# A helical minibinder against ribosomal protein bL21

## The starting design

The starting design is an 83-residue helical minibinder directed at bL21, a protein of the bacterial large ribosomal subunit.

Target sequence: MYAVIGLNGHQYIVTEGDSITVDSLDVEEGKKLEIKEVLSIFDEKGESVTVGAPYLTKASVVCDVVAHQKGDKIRITKFKRKNRYERTIGFRPQQTVLHIKKINA

Starting binder sequence: DHARRRAYLELAEFLLEQAERSKDPKKFEAILRALVKLLRRLFKLLRDDDDDDDDEGGLLKRAKRILAKMRTAYREFARRQRQ

Modelled complex:
Amino acid sequence: MYAVIGLNGHQYIVTEGDSITVDSLDVEEGKKLEIKEVLSIFDEKGESVTVGAPYLTKASVVCDVVAHQKGDKIRITKFKRKNRYERTIGFRPQQTVLHIKKINA
Amino acid sequence: DHARRRAYLELAEFLLEQAERSKDPKKFEAILRALVKLLRRLFKLLRDDDDDDDDEGGLLKRAKRILAKMRTAYREFARRQRQ
Repeated sequence: MYAVIGLNGHQYIVTEGDSITVDSLDVEEGKKLEIKEVLSIFDEKGESVTVGAPYLTKASVVCDVVAHQKGDKIRITKFKRKNRYERTIGFRPQQTVLHIKKINA
Repeated sequence: DHARRRAYLELAEFLLEQAERSKDPKKFEAILRALVKLLRRLFKLLRDDDDDDDDEGGLLKRAKRILAKMRTAYREFARRQRQ
């Protein structure tokens, strides 16, 4: 069973047992999070697809907040003709790892 | 009713994008099966009424484009499985 969820203006396809990395959330590590922005539920066999308008009011996704982390370093400036103009801004986006425990349909 | 058509279309576009990027055969198949059902429902919704607003950027035109891209994604995925 897959769910399409909305979180922080992004959409994700998830199934139970998945881990996803999202933009950081203000939720303590080790706490549970219930996501009620469920756009769709569909099965692996293609037998059913349920679509919200815009959300399925009886559906939710329960996940654990596994970790908060910094993402990979992002290089912002690159010049083709210079030998390494290296204004390397060491920006590392803050991220939260979620583990999908249950999809309530 | 117009909101439902738009919701189906936007979800279909998202599913197509995910299928095009998927490398997992099981996930790809599940997404495609869901997309087929969504498109069938969307086309039915677009033709069940006396609505004939098939101008540029119309919902029907977008739906046909999704269908074409879905067929391309399937052929490309099948080609990769044969290597």

Two binder helices lie across the target's strands. On helix 1, Y8, L11, F14, L15 and Q18 cover a largely nonpolar surface that includes target V4, I13, F42 and V51. Helix 2 runs from target Y2 and I13, past F42 and the loop after it, to V49.

All structures and binding effects here are model predictions, and experiments might show otherwise. Each candidate is made from the best design so far, the incumbent, and compared with it. Substitutions always refer to the binder.

## The paired helices over the target's strands

The first candidate combines L11->I, F14->H, I31->V and A34->G. L11 rests on target V4, S40 and V51, F14 on target V4 and Q11 through I13, I31 on target I13, and A34 on target F42. Predicted affinity falls sharply, and the starting design stays. No reliable binding pose emerges. Lost nonpolar surface and a helix-loosening glycine are plausible causes, though they cannot be separated.

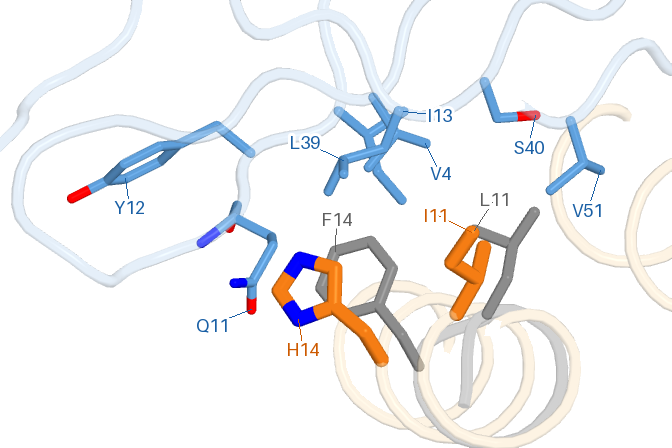
F14->H and L11->I near target V4, Q11, I13 and V51, with old side chains gray, new ones orange and target residues blue. These views use one predicted model apiece and draw its polar contacts as dashes; a bond that most other predictions lack is treated as absent in the text.

A7->Q and K37->V come next. A7 only grazes target G52, while K37 hydrogen bonds to the backbone of target G46 and lies along E47 and V49. Predicted affinity rises, making this the incumbent. Q7 hydrogen bonds to the backbone at target G52 and P54, V37 sits against target V49, and binder R33 gains a bond to the target's E44 backbone. Glutamine's longer reach and valine's nonpolar fit may both help.

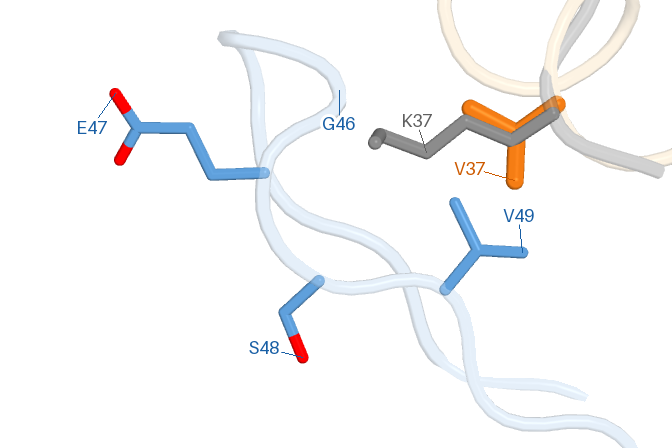
K37->V beside target G46, E47, S48 and V49.

Another candidate carries F14->L, L15->H, K27->R and A68->R. F14 covers target V4 and Q11 through I13, L15 meets target I13 and F42, K27 leans on target Y2, and A68 on helix 3 has no lasting contact. The result is a rise in predicted affinity, and all four are carried forward. L14 retains target Q11 and I13, H15 keeps the leucine's partners, and R68 stays off the interface. R27 forms a salt bridge with target D18 and a hydrogen bond to the target's I13 backbone. That pairing is an attractive explanation, but it is not tested alone.

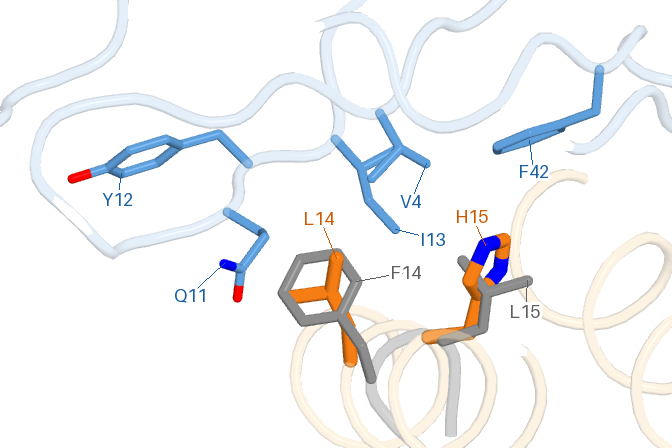
F14->L and L15->H against target V4, Q11, Y12, I13 and F42.

L11->Q, Q18->Y, K26->L and R27->F are tried together. L11 touches target S40 and V51, Q18 touches target I13, K26 brushes target Y2, and R27 holds target D18 and the I13 backbone. Predicted affinity falls, so the incumbent stands. Binder Q11 hydrogen bonds to target S40 and the L39 backbone, Y18 to the target's I13 backbone, and F27 lies on target Y2 and I13, while L26 has no partner. These new contacts apparently do not repay the lost salt bridge and leucine packing.

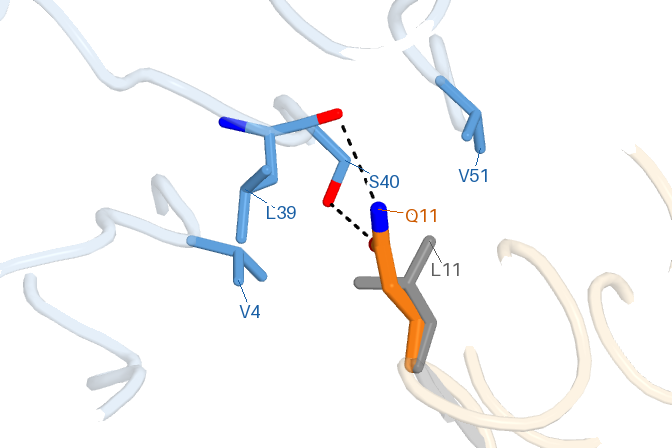
L11->Q among target V4, L39, S40 and V51.

## Helix 2 along the target's F42 to V49 segment

R41->L replaces an arginine that both lies against target V49 and hydrogen bonds to its backbone. On its own it lowers predicted affinity and is dropped. L41 makes no lasting contact with the target, which suggests that the position needs arginine's reach and hydrogen-bond donors.

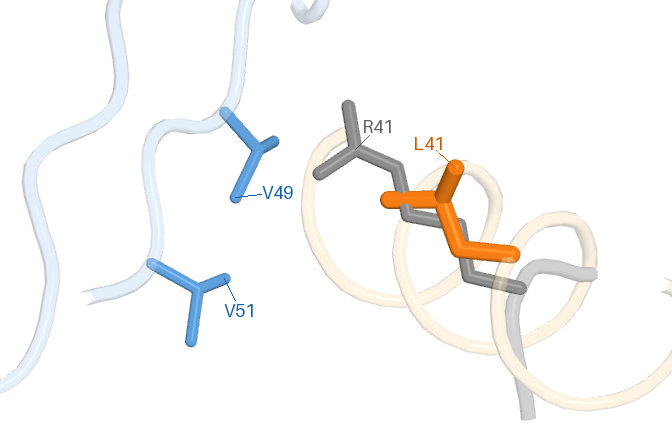
R41->L near target V49 and V51.

In the pair A30->M and R33->K, the alanine sits against target Y2 and E44, and the arginine bonds to the target's E44 backbone while lying along K45. Predicted affinity falls steeply, and neither is kept. M30 additionally reaches target F42, but K33 loses the hydrogen bond and only skims the loop. Binder I31 and L38 also leave target I13 and V49, so the bulkier methionine may be wedging helix 2 away.

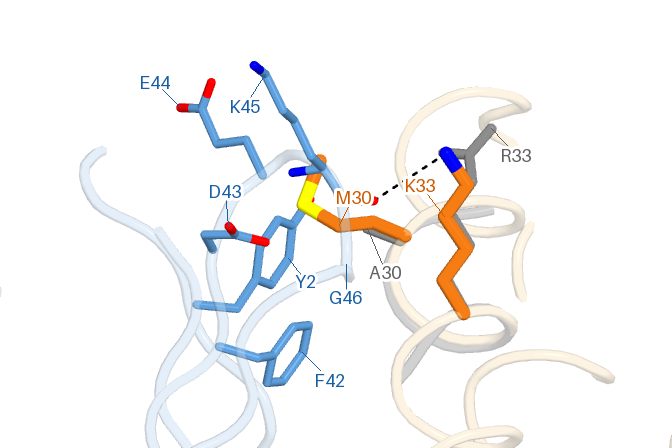
A30->M and R33->K beside target Y2, F42 and the D43 to G46 loop.

## The N terminus and the start of helix 1

D1->S alters the binder's first residue, which has no stable contact with the target. Predicted affinity rises, and this candidate becomes the incumbent. S1 has no stable contact either, so the interface does not explain the gain.

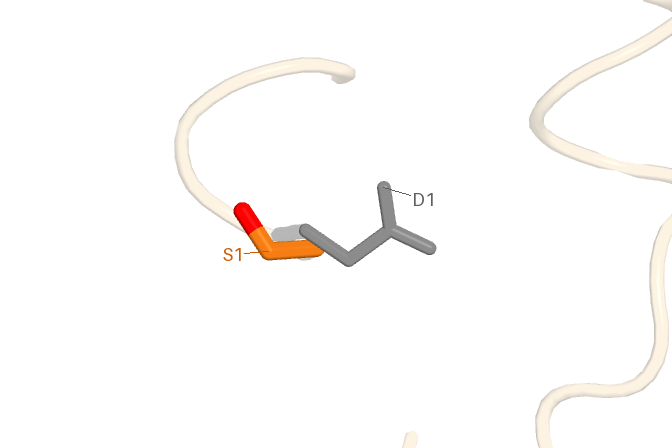
D1->S, with no target residue close enough to be drawn.

R4->M and Y8->H follow. R4 hydrogen bonds to the backbone of target G52, and Y8 rests on target V51. Predicted affinity is about unchanged, leaving the incumbent in place. M4 lies on target V51 and A53, H8 keeps target V51, and binder Q7 picks up target P54. This end of the helix seems to accept either nonpolar or polar contact.

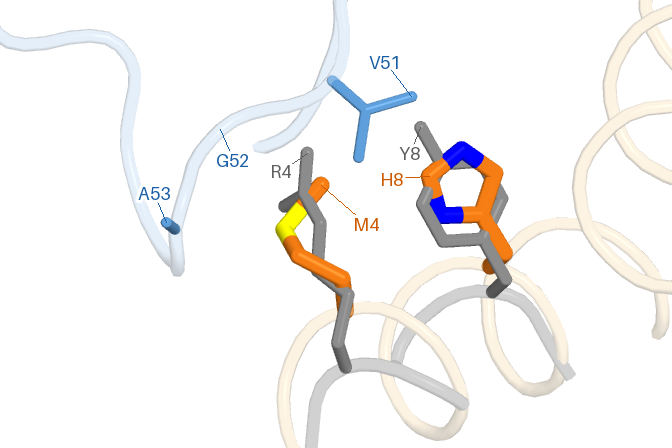
R4->M and Y8->H next to target V51, G52 and A53.

## The central patch and its neighbors

One candidate brings together L11->I, L14->T, I31->F and A34->T. L11 contacts target V4 and V51, L14 target Q11 and I13, I31 target I13, and A34 target F42. A large fall in predicted affinity rules it out. I11 shifts to target L39, T14 hydrogen bonds to target Q11, F31 spreads over target Y2, I13 and F42, and T34 adds target V49. Meanwhile, binder R27 loses its backbone bond, and binder A30 and L38 part from target Y2 and V49. Extra bulk on helix 2 and several beta-branched residues, which suit helices poorly, may disturb the fit.

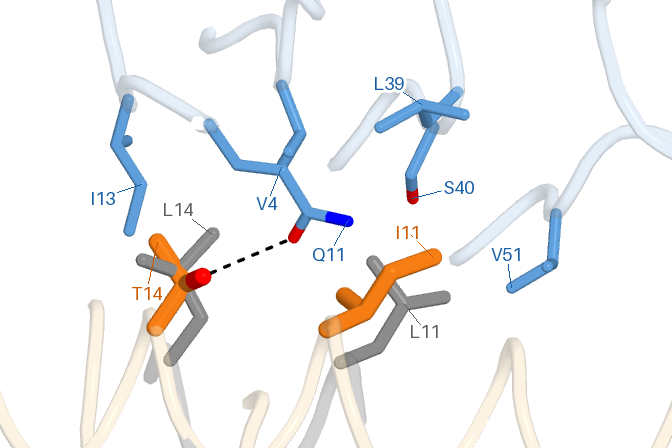
L11->I and L14->T near target V4, Q11, I13, L39 and V51.

L14->K and L38->M change the leucines that rest on target Q11 and I13 and on target V49, respectively. Predicted affinity drops a long way, and both leucines stay. K14 keeps its neighbors and adds a hydrogen bond to the target's Q11 backbone, while M38 still touches target V49. The contacts do not account for the loss, though placing a charge beside target I13 could be costly.

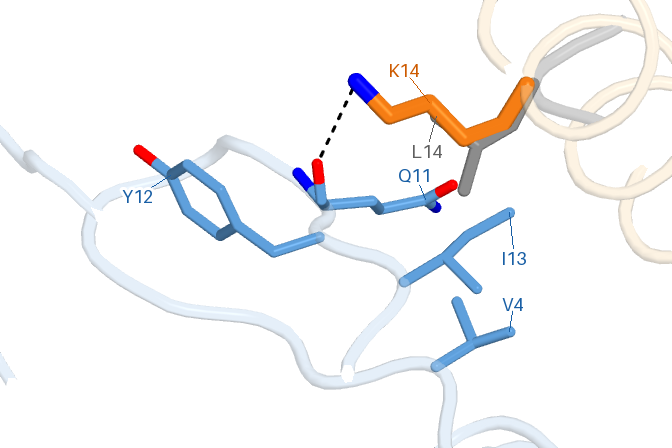
L14->K beside target V4, Q11, Y12 and I13.

Y8->H returns, now with D50->P. Y8 lies on target V51, and D50 sits in a binder loop without a steady partner. Predicted affinity holds roughly level, and the incumbent remains. H8 keeps target V51 and P50 stays clear of the target. Binder Q7 gains target P54 as R4 loses its bond to target G52, perhaps an even trade.

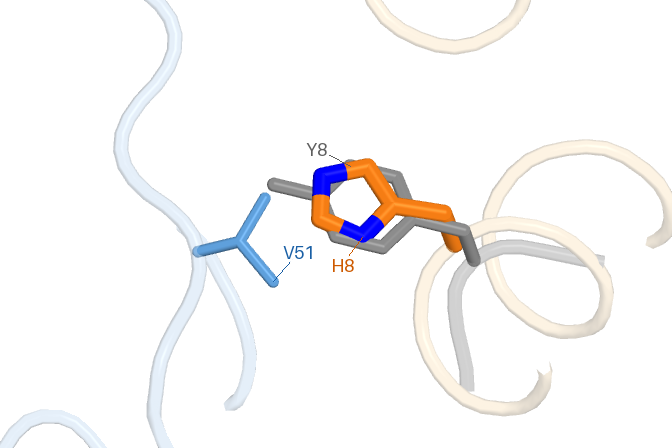
Y8->H next to target V51.

Y8->H is then tried alone, again replacing the ring that rests on target V51. With predicted affinity essentially the same, it is not adopted. H8 maintains the contact, and binder R4 again loses its bond to target G52. Either ring appears adequate, and that bond seems to matter little.

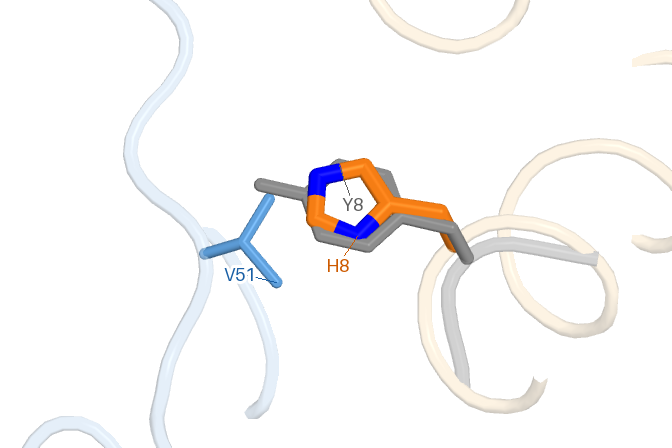
The single substitution Y8->H with target V51.

L11->D and L14->Q replace the leucines covering target V4 and V51 and target Q11 and I13. Predicted affinity falls heavily, and the pair is discarded. The binder has no dependable pose. Covering nonpolar target residues with a carboxylate and an amide probably costs too much in lost hydration.

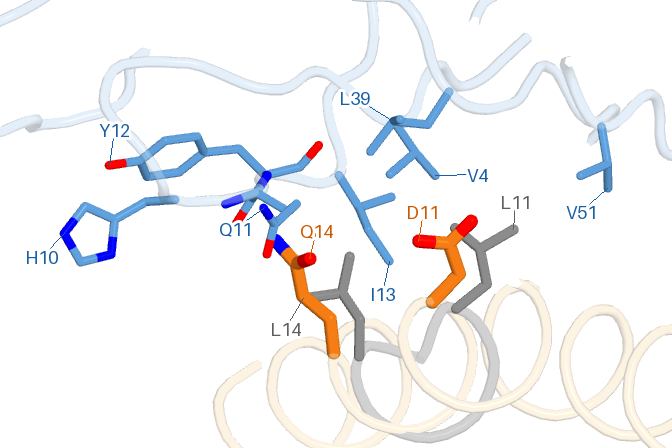
L11->D and L14->Q laid onto the incumbent's pose, near target V4, Q11, I13 and V51.

The next candidate has Q18->W, A30->L, A34->E and L38->I. Q18 touches target I13, A30 target Y2 and E44, A34 target F42, and L38 target V49. Here predicted affinity is far lower, so the incumbent is retained. The model cannot place the binder with confidence. Crowding at the two alanine sites and a charge against target F42 are likely suspects.

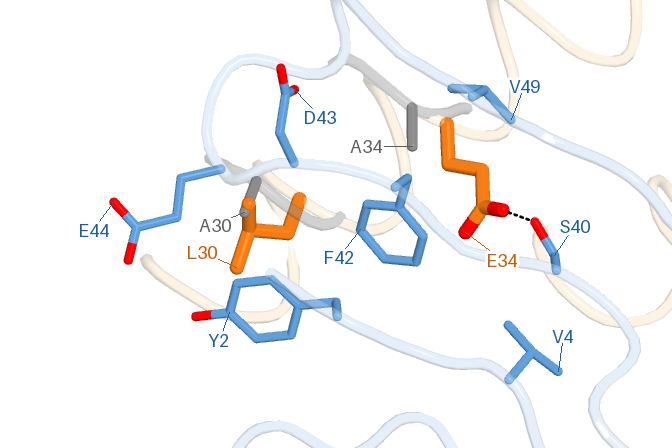
A30->L and A34->E near target Y2, F42, E44 and V49.

L11->E, A30->T, R33->L and A34->G are made at once. L11 meets target V4 and V51, A30 target Y2 and E44, R33 target K45 and the E44 backbone, and A34 target F42. Predicted affinity plunges, and none is carried forward. No convincing pose is found. A charge in the nonpolar patch, a lost hydrogen-bond donor and a less stable helix could each contribute.

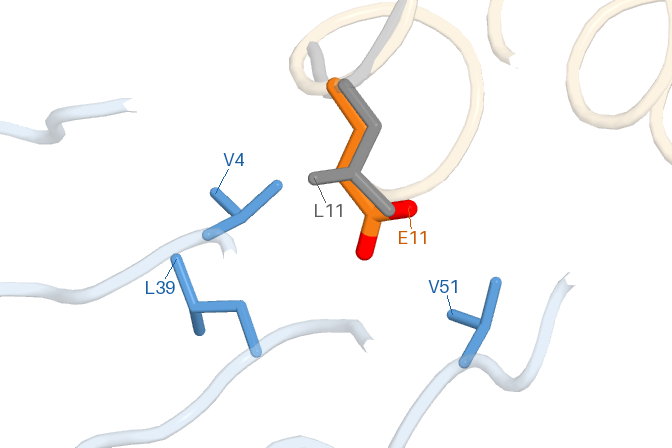
L11->E laid onto the incumbent's pose, with target V4, L39 and V51.

## The rim around target I13 and Y2

Q18->T and K44->R change a glutamine that touches target I13 and a lysine with no regular partner. Predicted affinity barely moves, and the incumbent continues. T18 still reaches target I13 and R44 stays free, so a smaller polar residue seems sufficient at position 18.

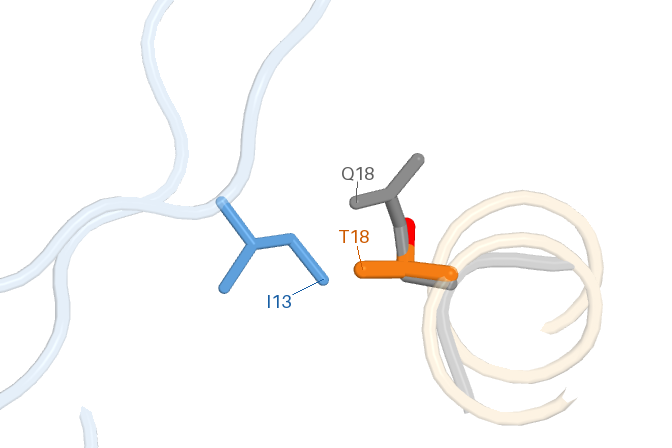
Q18->T beside target I13.

E20->R reverses the charge of a helix 1 residue that has no persistent target contact. There is no real change in predicted affinity, and E20 is kept. R20 likewise finds no partner, presumably because it faces solvent.

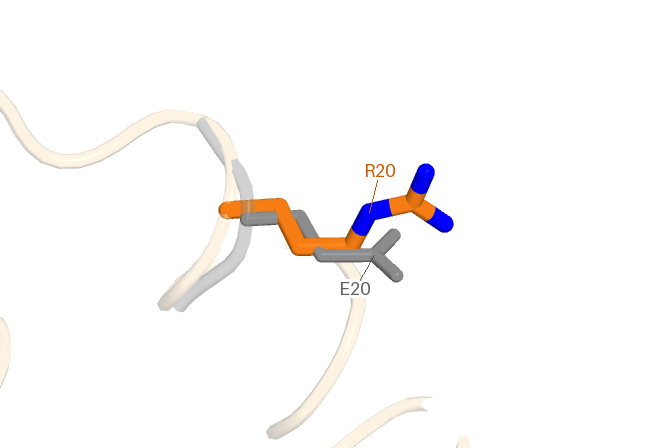
E20->R, with no target residue near enough to be shown.

K26->E and A30->E replace a lysine that grazes target Y2 and the alanine against target Y2 and E44. Predicted affinity falls, and the incumbent holds. E26 makes no steady contact. E30 hydrogen bonds to target Y2, but binder L38 and R41 lose their packing against target V49. The larger side chain may displace helix 2, and its charge may repel target E44.

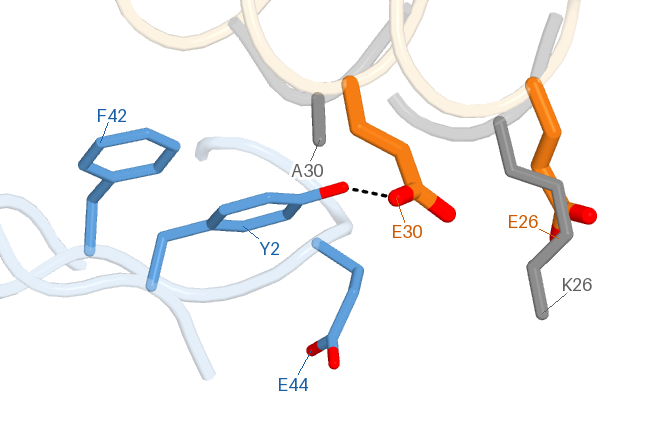
A30->E and K26->E near target Y2, F42 and E44.

## The resulting design

The best design overall carries D1->S, A7->Q, F14->L, L15->H, K27->R, K37->V and A68->R. Its predicted affinity is far above that of the start, and its interface is modelled with confidence.

Final binder sequence: SHARRRQYLELAELHLEQAERSKDPKRFEAILRALVVLLRRLFKLLRDDDDDDDDEGGLLKRAKRILRKMRTAYREFARRQRQ

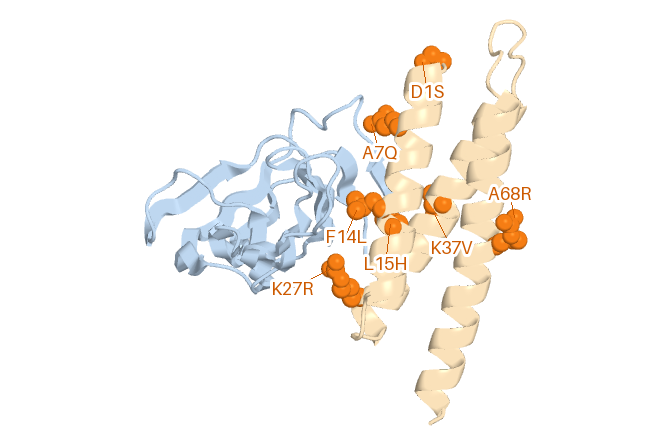
The whole final complex, with the target pale blue, the binder pale orange and side chains that differ from the start as orange spheres.

## What this target wants from a binder

The predictions favor a nonpolar center over target V4, I13, F42, V49 and V51. Binder L11, L14, I31, V37 and L38 supply it, with H15 alongside and small alanines at 30 and 34. Every candidate that alters position 11, 30 or 34 loses predicted affinity, although always with other substitutions present.

Around that center, the predictions favor long polar side chains that reach the target's backbone: binder Q7 to target G52, R27 to target I13, R33 to target E44 and R41 to target V49. R27 also pairs with target D18. Of these, only R41 is tested alone. Binder positions 4, 8, 18, 20, 44 and 50 tolerate the replacements tried.

The changes to avoid, by the same predictions, are charged or strongly polar residues at 11 and 14, bulk at 30, anything tried in place of alanine at 34, and removal of the contacting arginines on helix 2. A new hydrogen bond does not by itself signal a better design, since several candidates gain one while their predicted affinity falls.